# Fitting an antibody to a proline loop

A proline sits in a surface loop of our target, flanked by a tyrosine and an asparagine, with a short helix close by. The target is a ribosomal RNA adenine methylase transferase N-terminal domain-containing protein from a marine sediment metagenome, and the binder is an antibody Fv. Every structure and outcome here is a computed prediction, not an assay result.

Target sequence: MKLRERTEYLWDKYGFIPQKKLGQNFLIDPGIVNRIIEALKLSKKDIVLEIGAGTGVLTERLIPLVKKVIAIEIDEKLCQILKKEVGEYPNLKIICEDITRASFVDRLNNQREKVKIVGNLPYYLASLLRL

Starting antibody: VH: QVQLQQSGAELVKPGASVKLSCKASGYDYDDEEMYWVKQRPGQGLEWIGEIRFDDGDTNFNEKFKSKATLTVDKSSSTAYMQLSSLTSEDSAVYYCTREEFALYWGQGTLVTVSA VL: DIQMTQSPASLSVSVGETVTITCRASENISFFLAWYQQKQGKSPQLLVYAISKLADGVPSRFSGSGSGTQYSLKINSLQSEDFGSYYCQHAKGTSATFGGGTKLEIK

Predicted structure:
């Protein structure tokens, strides 16, 4: 199944309707996904903070490449898709809430130089992460 | 840098239990996992299970679920594996590792079960 | 549980030869595949992860490939320091399993 077809299938399966006014954009081009991975220059020592993980297309690619993935998705339906379709991994943490309320920020600051951020900070959140 | 220091060799009798330790150092992030691997003499690697330092949560290879008990002491950054009801099949080197794709390995602990 | 079937179990080769070791998973493991090298009397060392990414310090004569359920480790122009045992490992989900290993010996 092509990436676009899989994405639309998951939207239909979970009753999700994308809303452009909320900034919901999805990675449906495998070439773009590959270019993002290459540009990040990832290593096993990196901690990746993924803002707006969506259905987990990028999330699944990050997990085997890095030390830890922290995937953030505030949309409840998308987060259900993310948890169900990506599943559990020892180095994956999925956060379905406002990043500013999570206690992990203090732990990230302890390893700040190893953290890489991918995705846009949601405009509905106060931007407290100056990583 | 990360270092994993394992406890010394054990010589034990069948039916006994043994508790192995693995002390981690050089790590600043305290919600990390410790993994355990078995290797019998002249044989391959077997994944046993893993434990989180943060909350003590575990995942096991089903083969080892009744054989191994994993615990952690977060304050000393030390993980423990207890092996129960020992048989000759348990004679092996046991490694601890610090990541799913194991970048860091302890030196191994030899356990010998002998009547 | 996902089973990993590794072949061959042993291989006798000469320095300078090209070697391919294969690993088959009982189900799709996507990118969650690694290779380890273990020299006699030493702890294993990570060689390749995420199918094809070389661990730091690993020579470019090593390469990993595969997808789905079929994976390979290739060693071009074998060197004397490459002899030892090799293991594949899946790490899909919260479990992990090693292949049975391949012992690489000098002919």
């Amino acid at each position: 199944m092509k990436l676009r077809e899989r994405t639309e299938y998951l939207w239909d399966k979970y009753g999700f309707i994308p809303q452009k006014k909320l900034g919901q954009n999805f990675l449906i081009d495998p070439g773009i996904v590959n270019r993002i991975i290459e540009a990040l220059k990832l290593s096993k020592k990196d901690i990746v903070l993924e803002i707006g993980a969506g259905t987990g297309v990028l999330t699944e690619r990050l997990i085997p490449l890095v030390k830890k993935v922290i995937a953030i998705e505030i949309d409840e339906k998308l987060c259900q898709i993310l948890k169900k379709e990506v599943g559990e991994y020892p180095n994956l943490k999925i956060i379905c809430e406002d990043i500013t309320r999570a206690s992990f920020v203090d732990r990230l600051n302890n390893q700040r130089e190893k953290v890489k951020i991918v995705g846009n900070l949601p405009y509905y959140l106060a931007s407290l992460l100056r990583l | 840098q990360v270092q994993l220091q394992q406890s010394g060799a054990e010589l034990v009798k069948p039916g006994a239990s043994v508790k192995l330790s693995c002390k981690a150092s050089g790590y600043d992030y305290d919600d990390e996992e410790m993994y355990w691997v078995k290797q019998r003499p002249g044989q391959g690697l077997e994944w046993i299970g893993e434990i989180r330092f943060d909350d003590g949560d575990t995942n096991f290879n089903e083969k080892f679920k009744s054989k191994a008990t994993l615990t952690v002491d977060k304050s000393s950054s030390t993980a423990y594996m207890q092996l129960s009801s020992l048989t000759s099949e348990d004679s092996a080197v046991y490694y601890c590792t610090r990541e799913e794709f194991a970048l860091y390995w302890g030196q191994g602990t030899l356990v010998t079960v002998s009547a | 549980d996902i089973q990993m079937t590794q072949s061959p179990a042993s291989l006798s080769v000469s320095v300078g030869e090209t070697v391919t070791i294969t690993c088959r998973a009982s189900e799709n493991i996507s990118f969650f595949l690694a290779w380890y090298q273990q020299k006699q009397g030493k702890s294993p060392q990570l060689l390749v992860y995420a199918i094809s990414k070389l661990a730091d310090g690993v020579p470019s004569r090593f390469s990993g490939s595969g997808s789905g359920t079929q994976y390979s480790l290739k060693i071009n122009s074998l060197q004397s320091e490459d002899f030892g045992s090799y293991y594949c490992q899946h790490a899909k989900g919260t479990s992990a399993t090693f292949g049975g290993g391949t012992k690489l010996e000098i002919k």

Numbering runs sequentially along each chain rather than following an antibody scheme. Residues marked heavy or light belong to the antibody, and all others to the target. Each candidate is built from, and compared with, the best design so far, called the reference.

## 1. What do leucine in place of heavy Tyr27, phenylalanine in place of heavy Tyr35 and leucine in place of light Phe32 do to the complex?

They are predicted to weaken it greatly. In the reference, light Phe32 in CDR-L1 nestles against Glu60, Ile63, Pro64 and Tyr89, heavy Tyr35 rests on Pro90, and heavy Tyr27 grazes Lys67. Shrinking the well-surrounded Phe32 is a plausible cause, but the swaps arrive together and the candidate has no reliable binding position to inspect.

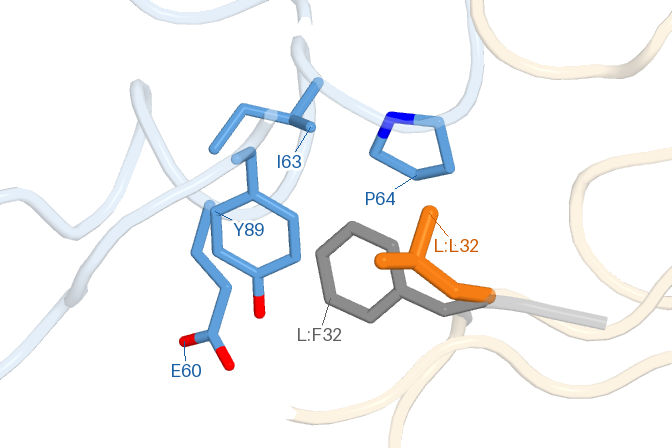
Leucine in place of light Phe32, laid onto the earlier pose near Glu60, Ile63, Pro64 and Tyr89, with the old side chain gray, the new one orange and target residues blue. Only one of the repeated predictions is pictured each time, with dashes for its possible hydrogen bonds; a bond that most other predictions lack is treated as absent in the text.

## 2. How does threonine in place of heavy Asp30 change affinity?

It probably leaves it unchanged. The aspartate in CDR-H1 only brushes Arg107, while threonine makes a hydrogen bond to Gln111. Such a bond may gain little when water could satisfy the same groups. The reference stays.

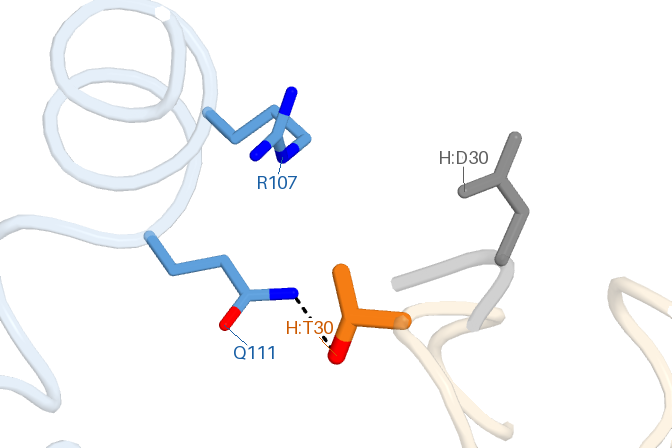
Threonine in place of heavy Asp30, with Arg107 and Gln111.

## 3. Does serine in place of heavy Phe101 improve or worsen binding?

The prediction is that it worsens it. The CDR-H3 phenylalanine lies against Pro64, whereas serine makes only glancing contact with Lys44. Proline's ring is a good partner for an aromatic face, and a small polar side chain probably leaves it poorly covered.

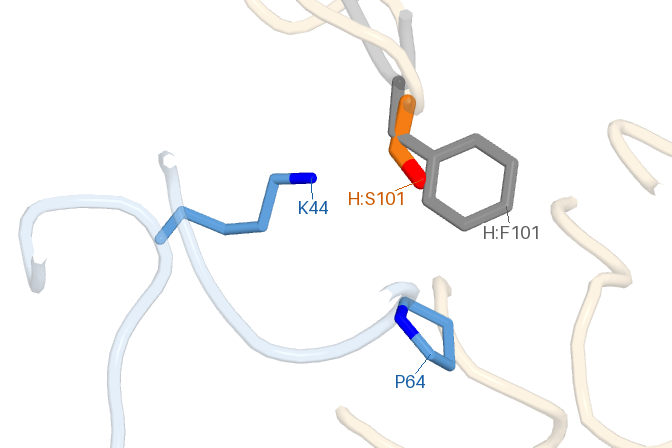
Serine in place of heavy Phe101, with Lys44 and Pro64.

## 4. What affinity change is expected with leucine in place of light Phe31, leucine in place of light Lys92 and lysine in place of light Gly93?

A large predicted decrease. Light Phe31 normally leans on Arg61. In CDR-L3, light Lys92 skims Tyr89, and light Gly93 lies just within reach of Glu88, Tyr89 and Pro90. Losing an aromatic ring or crowding that loop could each hurt, but no dependable pose emerges and no single swap can be blamed.

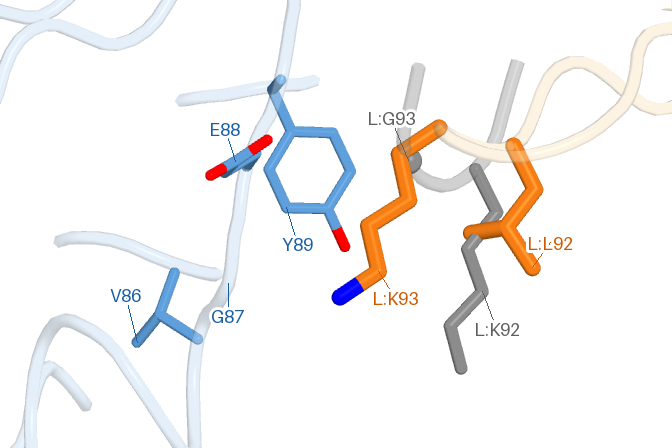
Lysine in place of light Gly93 and leucine in place of light Lys92, with Val86, Gly87, Glu88 and Tyr89.

## 5. What do glutamate in place of heavy Tyr29, arginine in place of heavy Glu33 and methionine in place of light Lys92 do to the complex?

They weaken it sharply in the prediction. Heavy Tyr29 ordinarily sits against Gln111 and heavy Glu33 against Pro90, while light Lys92 hardly reaches Tyr89. Replacing a ring with an acid and reversing a charge may disrupt how CDR-H1 fits, though the candidate's placement is too uncertain to tell.

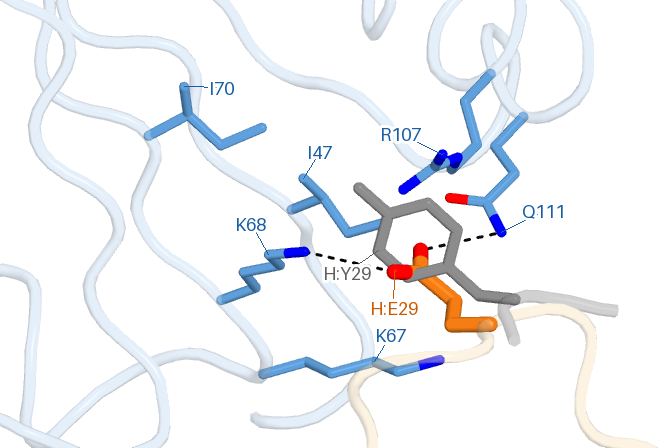
Glutamate in place of heavy Tyr29, with Ile47, Lys67, Lys68, Ile70, Arg107 and Gln111.

## 6. How does phenylalanine in place of heavy Glu100 change affinity?

It probably raises it. The CDR-H3 glutamate meets only Pro90, while phenylalanine reaches Ile63, Tyr89, Pro90 and Asn91. This largely nonpolar patch seems to suit a ring better than a charged group, which is costly to pull out of water. The backbone of light Gly93 also gains a hydrogen bond to Tyr89. This candidate becomes the reference.

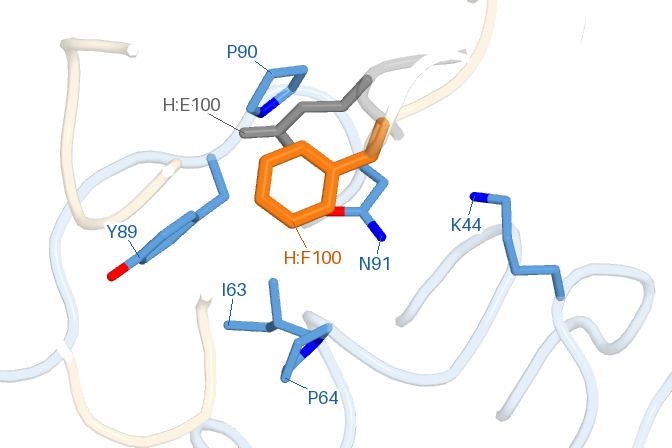
Phenylalanine in place of heavy Glu100, with Lys44, Ile63, Pro64, Tyr89, Pro90 and Asn91.

## 7. Does glutamate in place of heavy Asp28 improve or worsen binding?

Neither; the prediction looks neutral. The CDR-H1 aspartate just grazes Gln111, and the longer glutamate forms a salt bridge with Lys114. Meanwhile, heavy Glu32 loses its salt bridge with Lys67, so the changes may cancel. The swap is not kept.

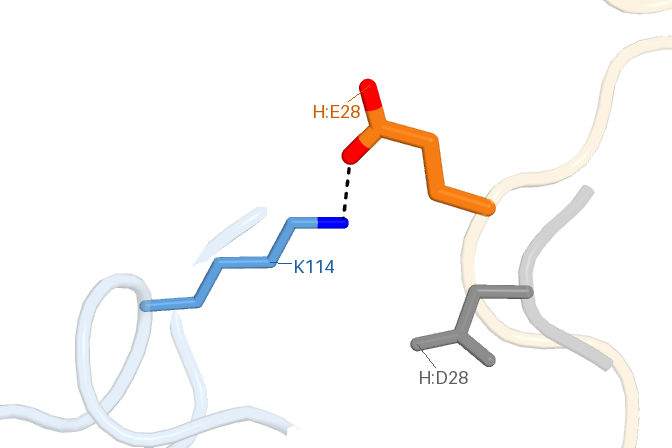
Glutamate in place of heavy Asp28 near Lys114, with the old binder laid onto the new pose.

## 8. What affinity change is expected with serine in place of heavy Asp28?

None to speak of in the model. Serine brushes Gln111 and Arg112, as loosely engaged as the aspartate was, and light Lys53 slips off Leu65. With aspartate, glutamate and serine faring alike, this position appears tolerant. The reference stays.

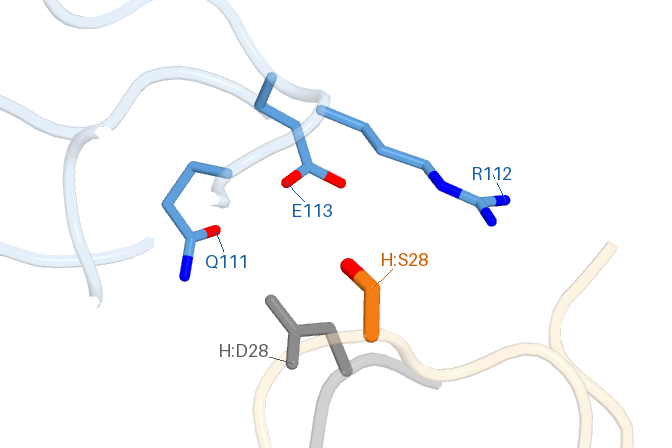
Serine in place of heavy Asp28, with Gln111, Arg112 and Glu113.

## 9. What does lysine in place of heavy Asp57 do to the complex?

Nothing notable is predicted. The CDR-H2 aspartate has no lasting contact with the target, and lysine only just reaches Glu88. Their charges are complementary, but so faint an encounter probably adds little. The reference keeps its aspartate.

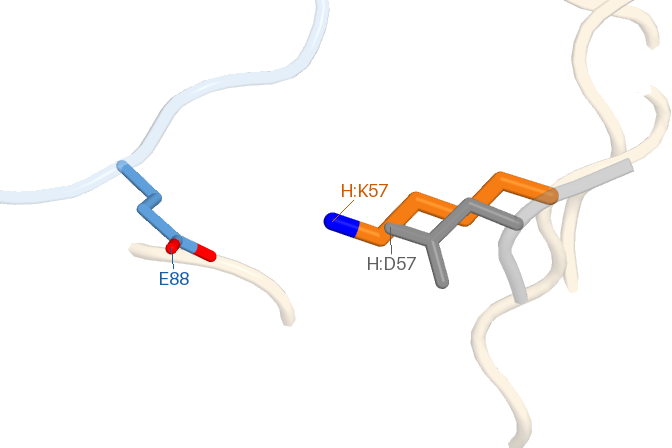
Lysine in place of heavy Asp57, with Glu88.

## 10. How do isoleucine in place of heavy Phe101, serine in place of light Tyr49 and arginine in place of light Lys53 change affinity?

They probably lower it a great deal. Isoleucine keeps the contact with Pro64 and the backbone hydrogen bond to Lys44, and now also rests against that lysine. Arginine likewise preserves the hold on Leu65 and the hydrogen bond to the Leu42 backbone. But where light Tyr49, a framework residue, lies against Lys44 and Leu65, serine only skims Pro64 and Leu65.

Elsewhere, heavy Phe100 loses Ile63 and Asn91, and light Gly93 loses its bond to Tyr89, although light Ser30 gains one to Glu60. The missing tyrosine ring is a likely contributor, but it is not tested alone.

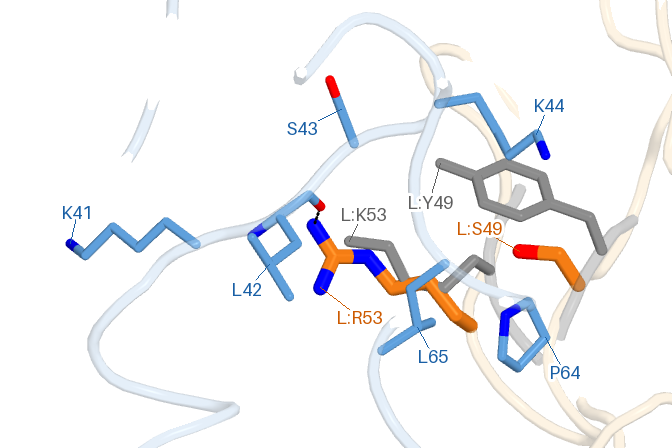
Arginine in place of light Lys53 and serine in place of light Tyr49, with Lys41, Leu42, Ser43, Lys44, Pro64 and Leu65.

## 11. Do lysine in place of heavy Asp57, glutamate in place of heavy Leu103 and arginine in place of heavy Tyr104 improve or worsen binding?

They are predicted to improve it. Heavy Lys57 now forms a salt bridge with Glu88, where the aspartate had no partner. In CDR-H3, heavy Glu103 lies against Lys44 as the leucine did, bringing a negative charge near a positive one. Neither tyrosine nor arginine at heavy 104 holds a contact with the target. Heavy Glu50 also settles onto Pro90, while heavy Phe100 loses Tyr89.

Better charge matching is a reasonable reading, but the lysine alone was neutral, so the credit belongs to the combination. All three swaps enter the reference.

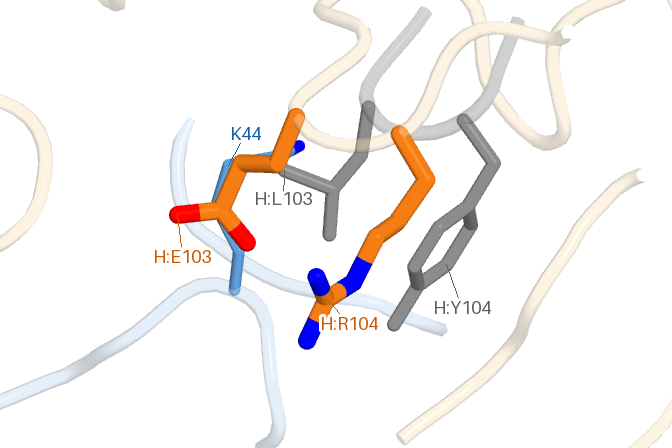
Glutamate in place of heavy Leu103 and arginine in place of heavy Tyr104, with Lys44.

## 12. What affinity change is expected with alanine in place of light Phe31, isoleucine in place of light Tyr49 and valine in place of light Gly93?

A steep predicted decrease. The swaps remove the rings that cover Arg61, Lys44 and Leu65, and add a branched side chain where the light Gly93 backbone bonds to Tyr89. Any of these could matter, and the model cannot place the candidate convincingly enough to separate them.

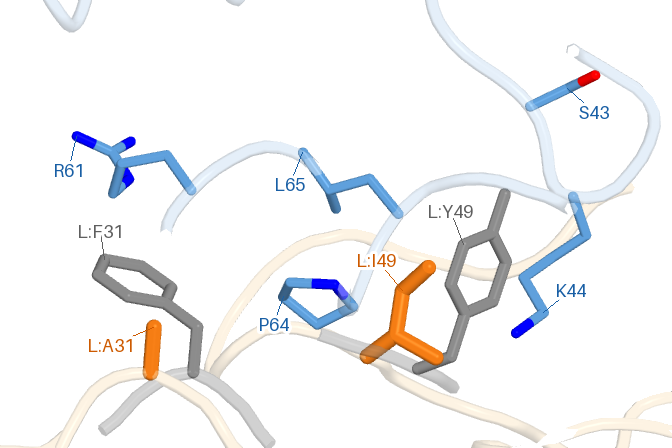
Isoleucine in place of light Tyr49 and alanine in place of light Phe31, with Ser43, Lys44, Arg61, Pro64 and Leu65.

## 13. What does serine in place of light Gly93 do to the complex?

It is predicted to weaken it. The backbone hydrogen bond to Tyr89 survives, so the contacts do not explain the loss. Glycine can adopt backbone shapes that strain other residues, and CDR-L3 may rely on one here.

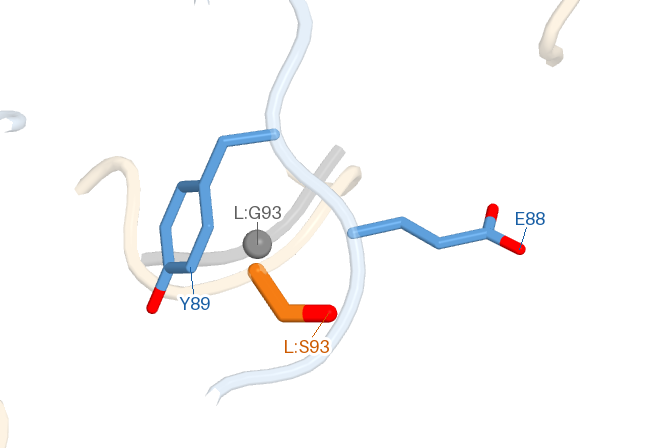
Serine in place of light Gly93, with Glu88 and Tyr89.

## 14. How does glutamine in place of light Gly93 change affinity?

It probably lowers it. Glutamine keeps the backbone bond and also lies against Tyr89, while heavy Asp31 gains a salt bridge with Lys67. The added contacts cannot account for a loss. Together with the serine result, this suggests that a side chain here costs more than it contributes, so glycine stays.

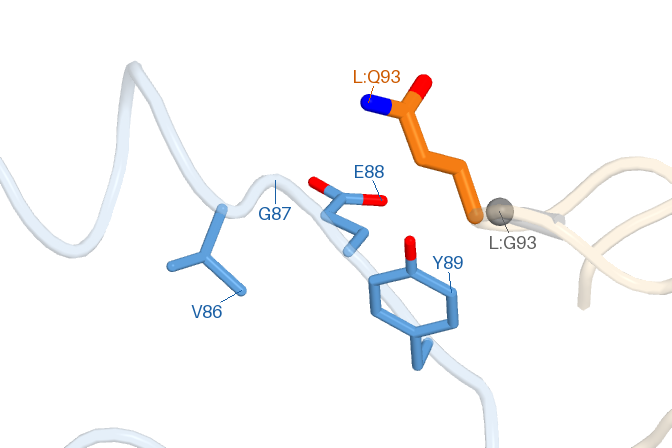
Glutamine in place of light Gly93, with Val86, Gly87, Glu88 and Tyr89.

## What this target wants

The best design is candidate 11, carrying heavy Lys57, Phe100, Glu103 and Arg104 with an unchanged light chain. It is predicted to bind far better than the start, and its modelled interface is moderately confident.

Final antibody: VH: QVQLQQSGAELVKPGASVKLSCKASGYDYDDEEMYWVKQRPGQGLEWIGEIRFDDGKTNFNEKFKSKATLTVDKSSSTAYMQLSSLTSEDSAVYYCTREFFAERWGQGTLVTVSA VL: DIQMTQSPASLSVSVGETVTITCRASENISFFLAWYQQKQGKSPQLLVYAISKLADGVPSRFSGSGSGTQYSLKINSLQSEDFGSYYCQHAKGTSATFGGGTKLEIK

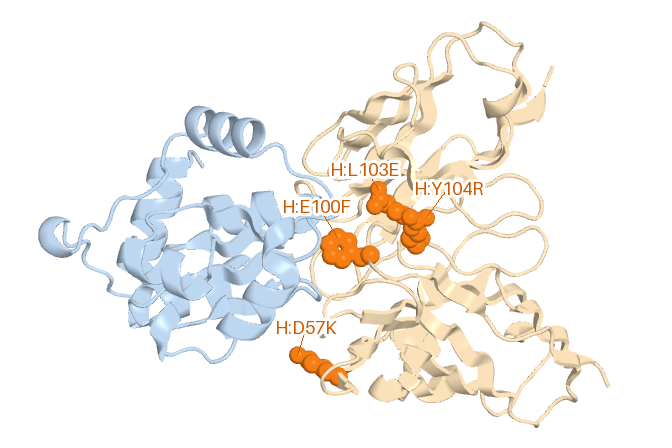
The final complex, with the target pale blue, the antibody pale orange and side chains that differ from the start as orange spheres.

The predictions favor aromatic cover for the target's prolines and their neighbours. Single swaps support heavy Phe100 against Ile63, Pro90 and Asn91, and a large nonpolar side chain such as heavy Phe101 against Pro64. Light Phe31 on Arg61, light Phe32 on Pro64 and Tyr89, light Tyr49 on Lys44 and Leu65, heavy Tyr29 on Gln111 and heavy Tyr35 on Pro90 also look worth keeping, though they are only changed in groups.

Around that core, the predictions favor complementary charge, with heavy Lys57 facing Glu88 and heavy Glu103 beside Lys44, adopted together with heavy Arg104. Heavy 28 and 30 tolerate the polar swaps tried but gain nothing from them.

The changes to avoid, by these predictions, are shrinking the interface rings and replacing light Gly93, whose backbone meets Tyr89. A new hydrogen bond or salt bridge is not, by itself, a sign of a better design.